Client: The target is the tail terminator from Bifidobacterium.

Target sequence: MILTQPDCELWTCDYLRAHIRDVPDLQVDNRTPDDYDGSCPLIVVNDIPGPLIHNIGWDWTLGVTVRGWTKQNSKPCKDLARRVHALLTADPDIALTDGSPFCVPSSSSGPTPVGGDPLTCRYYMTIDYVVRGTIESND

Starting binder: QDAKVLAYGRWVIRRLDRGLFTRAELRDTLAIVIRGLEAPDPISRRTRRVLRRAARRLRRALA

Computed backbone of the complex, before any changes:
């Protein structure tokens, strides 16, 4: 049996899109578009793989960036970032959603403001999990 | 990382209690749990017991 790392970025983007339906023009992706002009709220999700645990799964971290609105008014961006954090740390909900690779959220950091963005407010957070592996089909 | 293995085992039991596994997922999860029971690194008696319970439940669901 070969156990491989799960693709948590895709599943998480789909999960966030499904649960955040009231933010106009929201974009959720695993990268910032090259031509991002700050005209829409943006959530970026990146996998940060950790070590294998006891041959059953992986330590895993999601790095999540939330950007949008104006630099002078951080409230709507901060509110979205806090909502994302709540969704991604919701035990047992995220672990029990169909297809979820996340077994348990363990710890998190942020959301913390990030300076130096020329366009918008920006918040960064991390969430740590234990994730299940994917089995290769050749037993 | 005994606590993480325990959390994994408890997660399996929670999904079984709610009927959230497909048959393919039941088979794959059983294989993973057996892999954990056979791993050389030590885990506590409590954690091993939870994994063994998960394996029994998964086998029963596949029967």
């Amino acid at each position: 049996m070969i156990l491989t790392q799960p693709d948590c970025e895709l599943w998480t983007c789909d999960y966030l899109r499904a649960h955040i339906r009231d933010v106009p023009d929201l974009q959720v992706d695993n990268r910032t578009p090259d031509d991002y002009d700050g005209s829409c709220p943006l959530i970026v999700v990146n996998d940060i793989p950790g070590p294998l645990i006891h041959n059953i799964g992986w330590d895993w971290t999601l790095g999540v960036t939330v950007r949008g609105w104006t630099k002078q008014n951080s409230k709507p961006c901060k509110d979205l970032a806090r909502r994302v954090h709540a969704l991604l740390t919701a035990d047992p909900d995220i672990a029990l959603t169909d297809g979820s690779p996340f077994c348990v959220p363990s710890s998190s950091s942020g959301p913390t403001p990030v300076g130096g963005d020329p366009l918008t407010c920006r918040y960064y957070m991390t969430i740590d999990y234990v994730v299940r592996g994917t089995i290769e089909s050749n037993d | 990382q005994d606590a993480k293995v325990l959390a994994y085992g408890r997660w399996v039991i929670r999904r079984l209690d709610r009927g959230l596994f497909t048959r393919a997922e039941l088979r794959d999860t059983l294989a993973i749990v057996i892999r954990g029971l056979e791993a050389p690194d030590p885990i506590s008696r409590r954690t091993r017991r939870v994994l063994r319970r998960a394996a029994r439940r998964l086998r029963r669901a596949l029967a």

Consultant: All structures here are computed, and each edit's effect is inferred from a model's assessment of the interface rather than measured.

Client: The first candidate changes binder Arg15 to Met and Leu20 to Lys. Arg15 hydrogen-bonds to the backbone of target Ala95, and Leu20 rests against target Leu96.

Consultant: Predicted binding is improved, making this the running best. Met15 only grazes target Ala95 and Leu96, while Lys20 keeps the Leu96 contact and adds a hydrogen bond to its backbone. Lysine can both pack and donate a bond, which may help, but neither edit is tested alone.

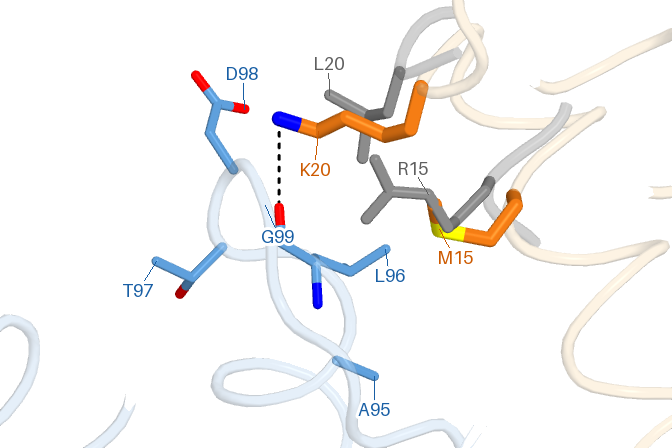
Arg15 to Met and Leu20 to Lys near target Ala95 and Leu96, with old side chains gray, new ones orange and target residues blue. These views use one predicted model apiece and draw its polar contacts as dashes; the text counts only contacts that most of the models share.

Client: What about Gly36 to Arg? The glycine's backbone, in the binder's second helix, hydrogen-bonds to target His54.

Consultant: Predicted binding is weaker. Arg36 lies against target His54 and Ile56, but the backbone bond disappears, as do neighboring contacts with target Asn55. A bulky side chain probably prevents the helix from approaching closely.

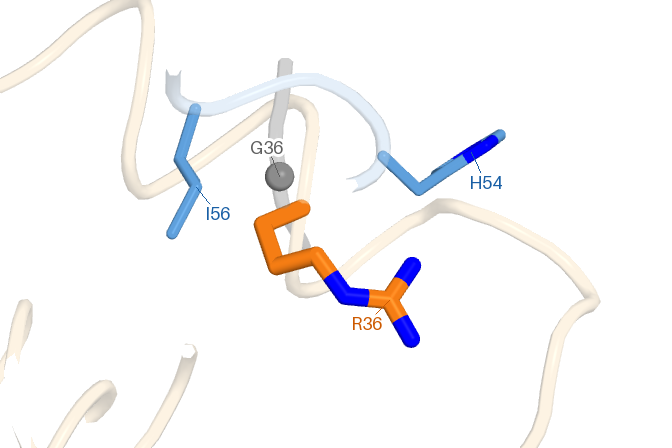
Gly36 to Arg, with target His54 and Ile56.

Client: Next are Glu25 to Pro and Ile43 to Val. Glu25 forms a salt bridge with target Arg132, and Ile43, in a loop, touches target His54.

Consultant: Predicted binding is greatly reduced. Val43 still reaches His54, but Pro25 makes no lasting contact. Losing the charge pair and putting proline in a helix are plausible causes, though valine may contribute.

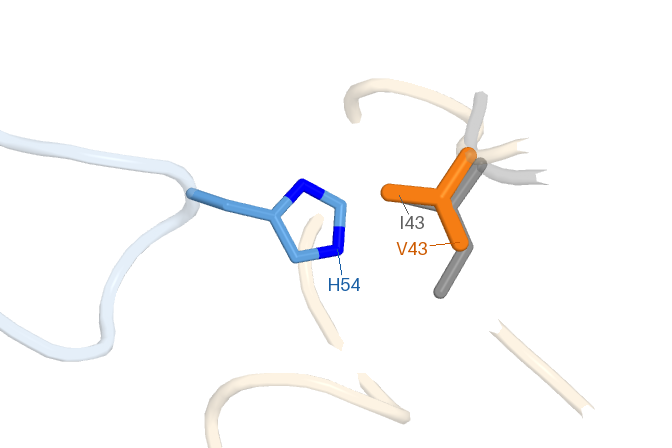
Ile43 to Val, with target His54.

Client: And Ala39 to Asp? This loop alanine sits against target His54 and Asn55.

Consultant: That edit is predicted to boost binding and joins the running best. Asp39 touches the same residues, while binder Arg35 now hydrogen-bonds to Asn55 and binder Ala31 meets target Met1. A carboxylate may suit this polar loop, although Asp39 shows no hydrogen bond of its own here.

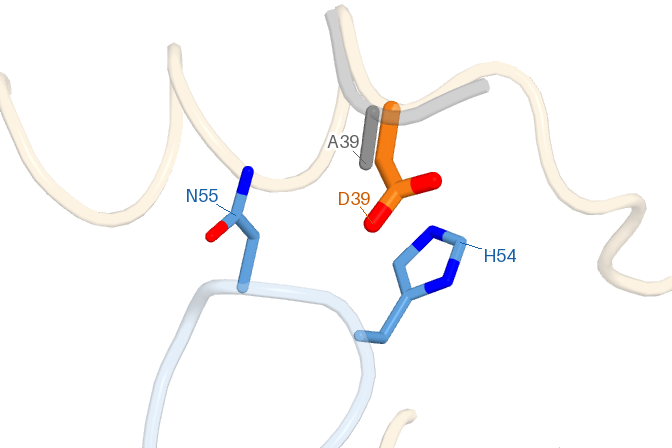
Ala39 to Asp, with target His54 and Asn55.

Client: How does Gln1 to Trp fare? The binder's first residue just brushes target Ile53.

Consultant: It is inferior by the score. Trp1 packs against target Pro51 and Ile53, so the contacts don't explain the decline.

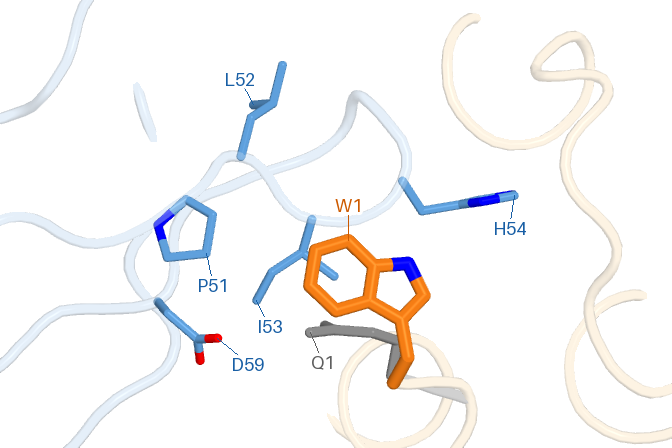
Gln1 to Trp, with target Pro51 and Ile53 among the residues nearby.

Client: Consider Thr22 to Ser with Ala31 to Ile. Thr22 has no consistent target contact, and Ala31, in the second helix, touches target Met1.

Consultant: The pair is predicted to be deleterious. Ser22 also stays off the target, Ile31 only skims target Met1 and Ile135, and binder Arg35 loses Met1. Branched isoleucine may fit poorly here, but the serine could also matter.

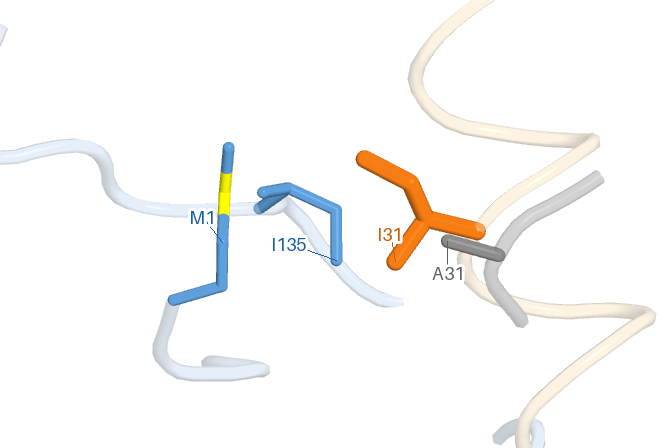
Ala31 to Ile, with target Met1 and Ile135.

Client: What happens with Arg18 to Lys? This first-helix arginine leans on target Leu96.

Consultant: Predicted binding is essentially unchanged, so Arg18 stays. Lys18 makes the same contact, suggesting that either long, positive side chain serves. Binder Lys20 loses its bond to the Leu96 backbone at no apparent cost.

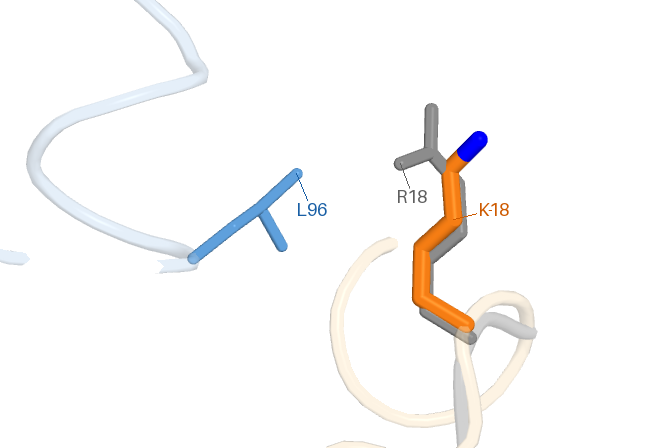
Arg18 to Lys, with target Leu96.

Client: And Met15 to Leu, where the methionine lightly touches target Ala95 and Leu96?

Consultant: Predicted binding is much weaker. Leu15 settles against Leu96, but binder Lys20 loses its hold on that residue altogether. Branching may crowd a spot that a slender, flexible side chain can share.

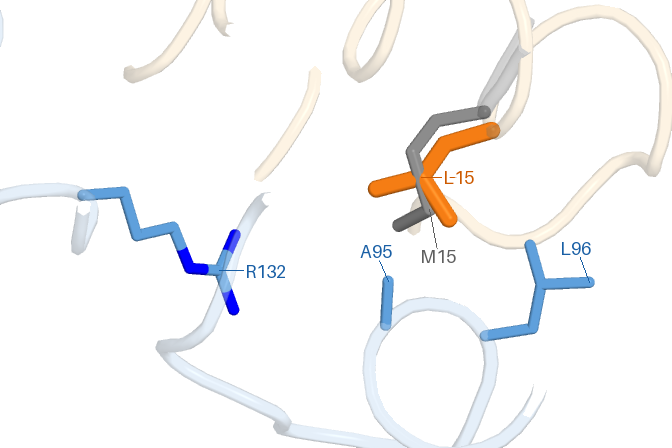
Met15 to Leu, with target Ala95, Leu96 and Arg132.

Client: Another candidate pairs Ile32 to Val with Asp39 to Leu. Ile32, in the second helix, packs against target Leu3, Ile56 and Ile135, and Asp39 against target His54 and Asn55.

Consultant: Together they are predicted to be neutral, and the running best stands. Val32 trades Leu3 for target Met1, and Leu39 keeps the aspartate's partners. Position 39 may not strictly need a charge, though opposing effects could be cancelling.

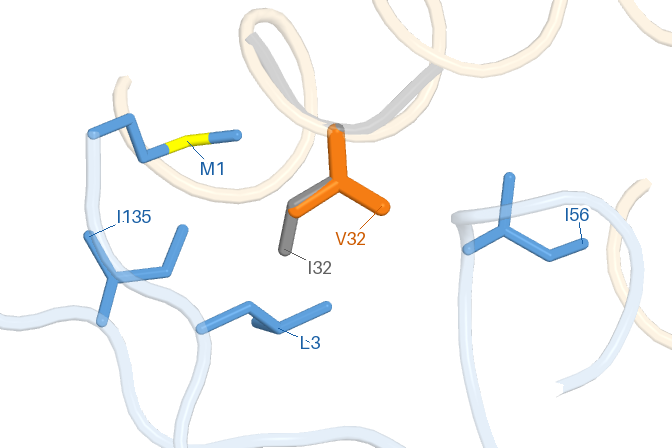
Ile32 to Val, with target Met1, Leu3, Ile56 and Ile135.

Client: What of Arg14 to Glu? This first-helix arginine forms a salt bridge with target Asp91 and touches target Pro92.

Consultant: The edit is predicted to diminish binding sharply. Glu14 loses both partners and hardly reaches target Leu96, which binder Lys20 also leaves. Placing a negative charge near Asp91 probably turns attraction into repulsion.

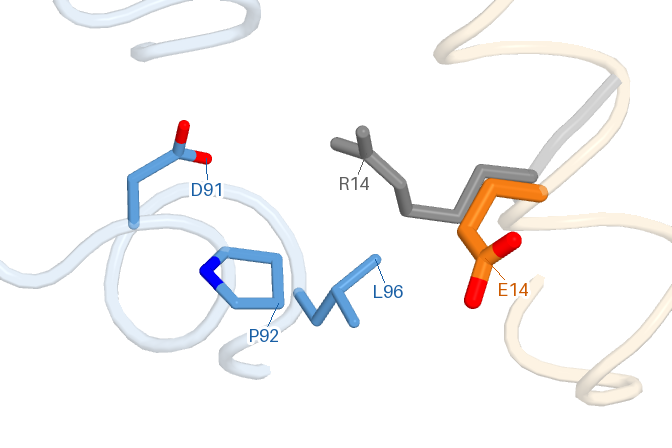
Arg14 to Glu, with target Asp91, Pro92 and Leu96.

Client: Now take Arg14 to Lys with Ile32 to Phe. Again, Arg14 meets target Asp91 and Pro92, and Ile32 meets target Leu3, Ile56 and Ile135.

Consultant: Predicted binding is much stronger, and both edits enter the running best. Phe32 keeps isoleucine's partners and extends to target Trp58, Gly133 and Thr134. Lys14 shifts to target Leu96, giving up the salt bridge but staying positive. The ring likely fills a broad hydrophobic patch more completely, though this pair cannot separate the contributions.

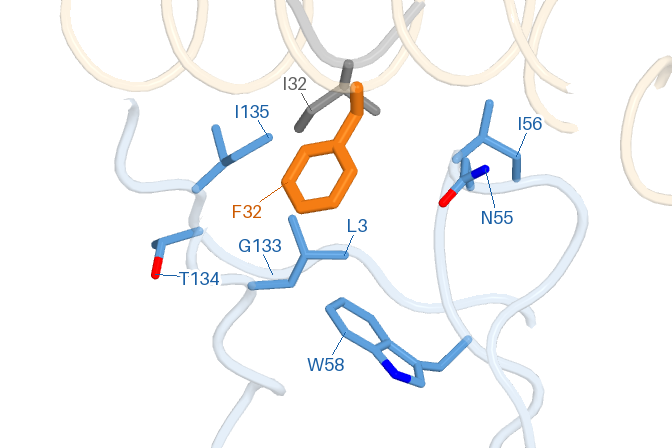
Ile32 to Phe, with target Leu3, Ile56, Trp58 and Gly133 to Ile135.

Client: What about Phe32 to Ile with Asp39 to Asn? Phe32 covers that patch, while Asp39 touches target His54 and now hydrogen-bonds to target Asn55.

Consultant: This candidate is far inferior by the score. Ile32 loses target Trp58, Gly133 and Thr134, and Asn39 moves its hydrogen bonding to His54. Binder Lys14 gains a salt bridge to target Asp91 without rescuing the design. Reduced packing at position 32 is a likely cause, though Asn39 may share responsibility.

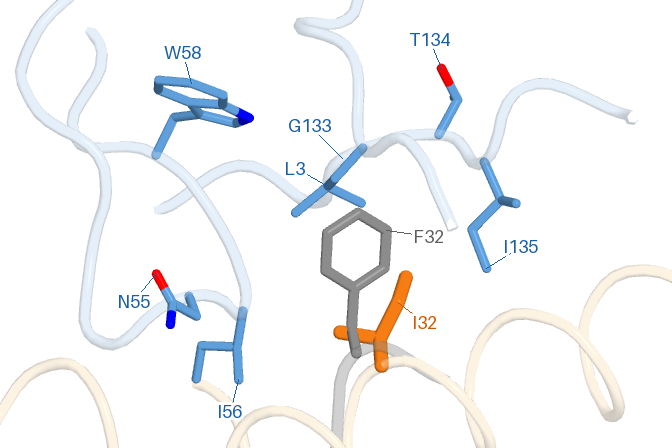
Phe32 to Ile, with target Leu3, Ile56, Trp58 and Ile135 among the residues nearby.

Client: And Lys4 to Tyr with Phe32 to Glu? Lys4, in the first helix, forms a salt bridge with target Asp59 and touches target Val130. Phe32 sits on the hydrophobic patch.

Consultant: Predicted binding is severely reduced. The model cannot place the binder reliably, so the new contacts are unknown. Removing a charge pair and putting a carboxylate on a nonpolar surface could each be costly.

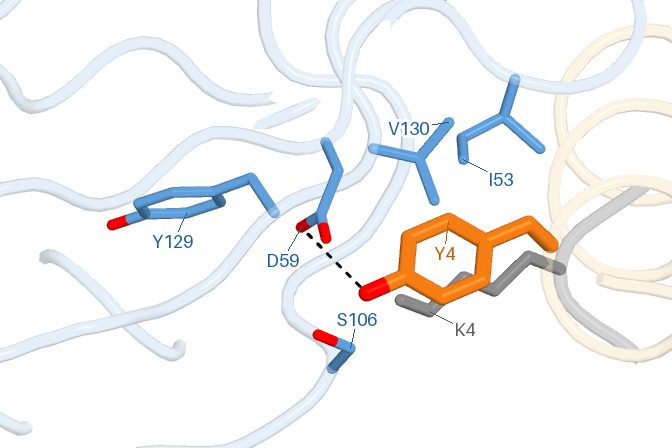
Lys4 to Tyr, with target Ile53, Asp59 and Val130 among the residues nearby.

Client: Suppose Met15 to Arg accompanies Phe32 to Ile. Met15 now packs against target Leu96, and Phe32 spans the patch that includes target Trp58.

Consultant: The combination is predicted to be strongly deleterious. Arg15 touches Leu96 and bonds to the backbone of target Ala95, but binder Lys20 loses a salt bridge with target Asp98. Ile32 again falls short of target Trp58, Gly133 and Thr134. Both returns to isoleucine fare badly, which points toward the ring's value, although each comes with another edit.

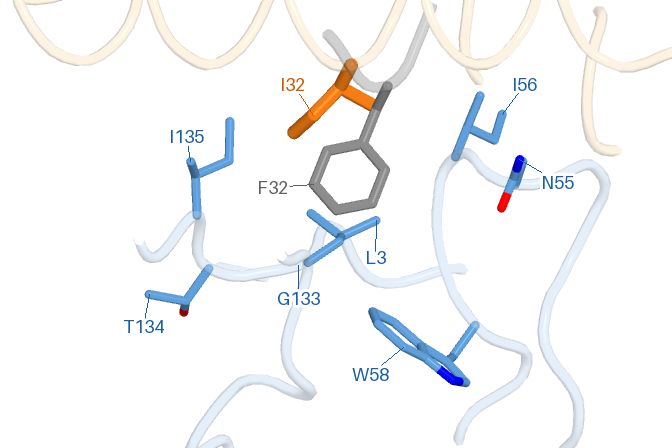
Phe32 to Ile, with target Trp58, Gly133 and Thr134 among the residues nearby.

Client: How about Arg18 to Phe and Ile43 to Tyr? They currently touch target Leu96 and His54, respectively.

Consultant: Predicted binding is far weaker, and no trustworthy arrangement of the complex emerges. Either ring might be too bulky for its site, but there are no dependable contacts to confirm that.

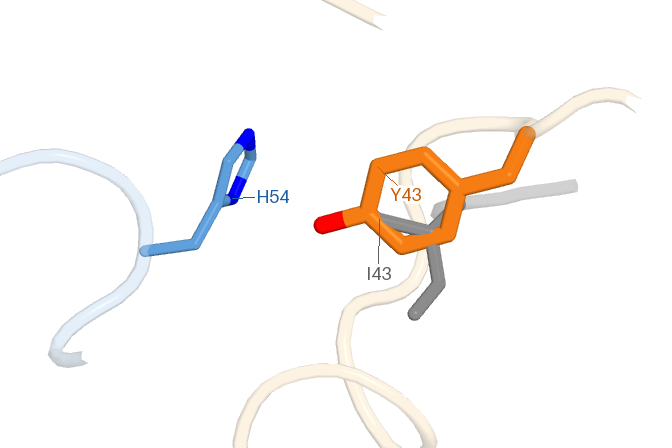
Ile43 to Tyr, with target His54.

Client: And Tyr8 to Phe with Arg35 to Ile? Tyr8, in the first helix, packs against target Ile56 and Cys103. Arg35 touches target Leu3 and hydrogen-bonds to target Asn55.

Consultant: These edits are predicted to diminish binding greatly. Phe8 keeps tyrosine's partners, while Ile35 touches target Met1 and Asn55 but loses Leu3 and the hydrogen bond. That suggests position 35 benefits from reach and a polar tip, though the missing tyrosine hydroxyl may also count.

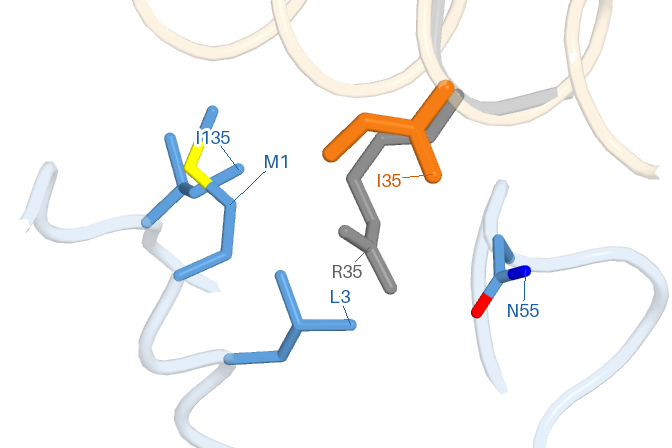
Arg35 to Ile, with target Met1, Leu3, Asn55 and Ile135.

Client: Which design is best overall?

Consultant: The one carrying Arg14 to Lys, Arg15 to Met, Leu20 to Lys, Ile32 to Phe and Ala39 to Asp. Its predicted binding is much stronger than the starting binder's, and its interface is modelled with confidence.

Final sequence: QDAKVLAYGRWVIKMLDRGKFTRAELRDTLAFVIRGLEDPDPISRRTRRVLRRAARRLRRALA

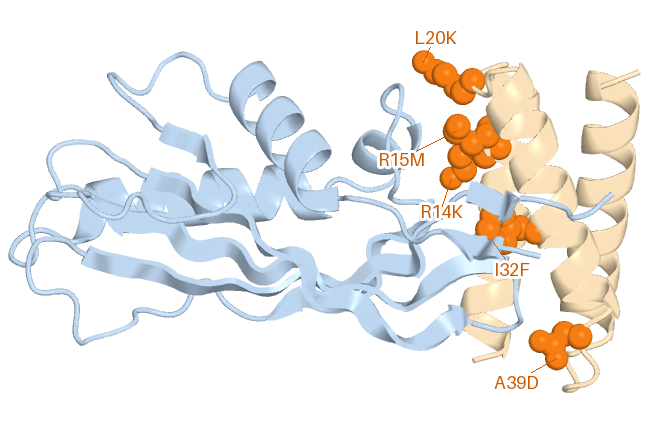
The whole final complex, with the target pale blue, the binder pale orange and side chains that differ from the start as orange spheres.

Client: So what does this target want from a binder?

Consultant: The predictions favor an aromatic ring at binder position 32, covering target Leu3, Ile56, Trp58 and Gly133 to Ile135. Binder Tyr8 and Trp11 supply further packing at target Cys103. Along the target's His54 and Asn55 loop, they favor glycine at 36, a long hydrogen-bond donor at 35 and aspartate at 39, where leucine may be tolerated. Around target Leu96, they favor flexible methionine at 15 and long, positive side chains at 14, 18 and 20.

The best model also pairs binder Lys4, Lys20 and Glu25 with target Asp59, Asp98 and Arg132, respectively, though no edit tests these bridges alone. Single edits argue against tryptophan at 1, negative charge at 14, leucine at 15 and bulk at 36. Paired edits caution, less certainly, against proline at 25, isoleucine at 31 or 35, a smaller or charged residue at 32, and rings at 4, 18 or 43.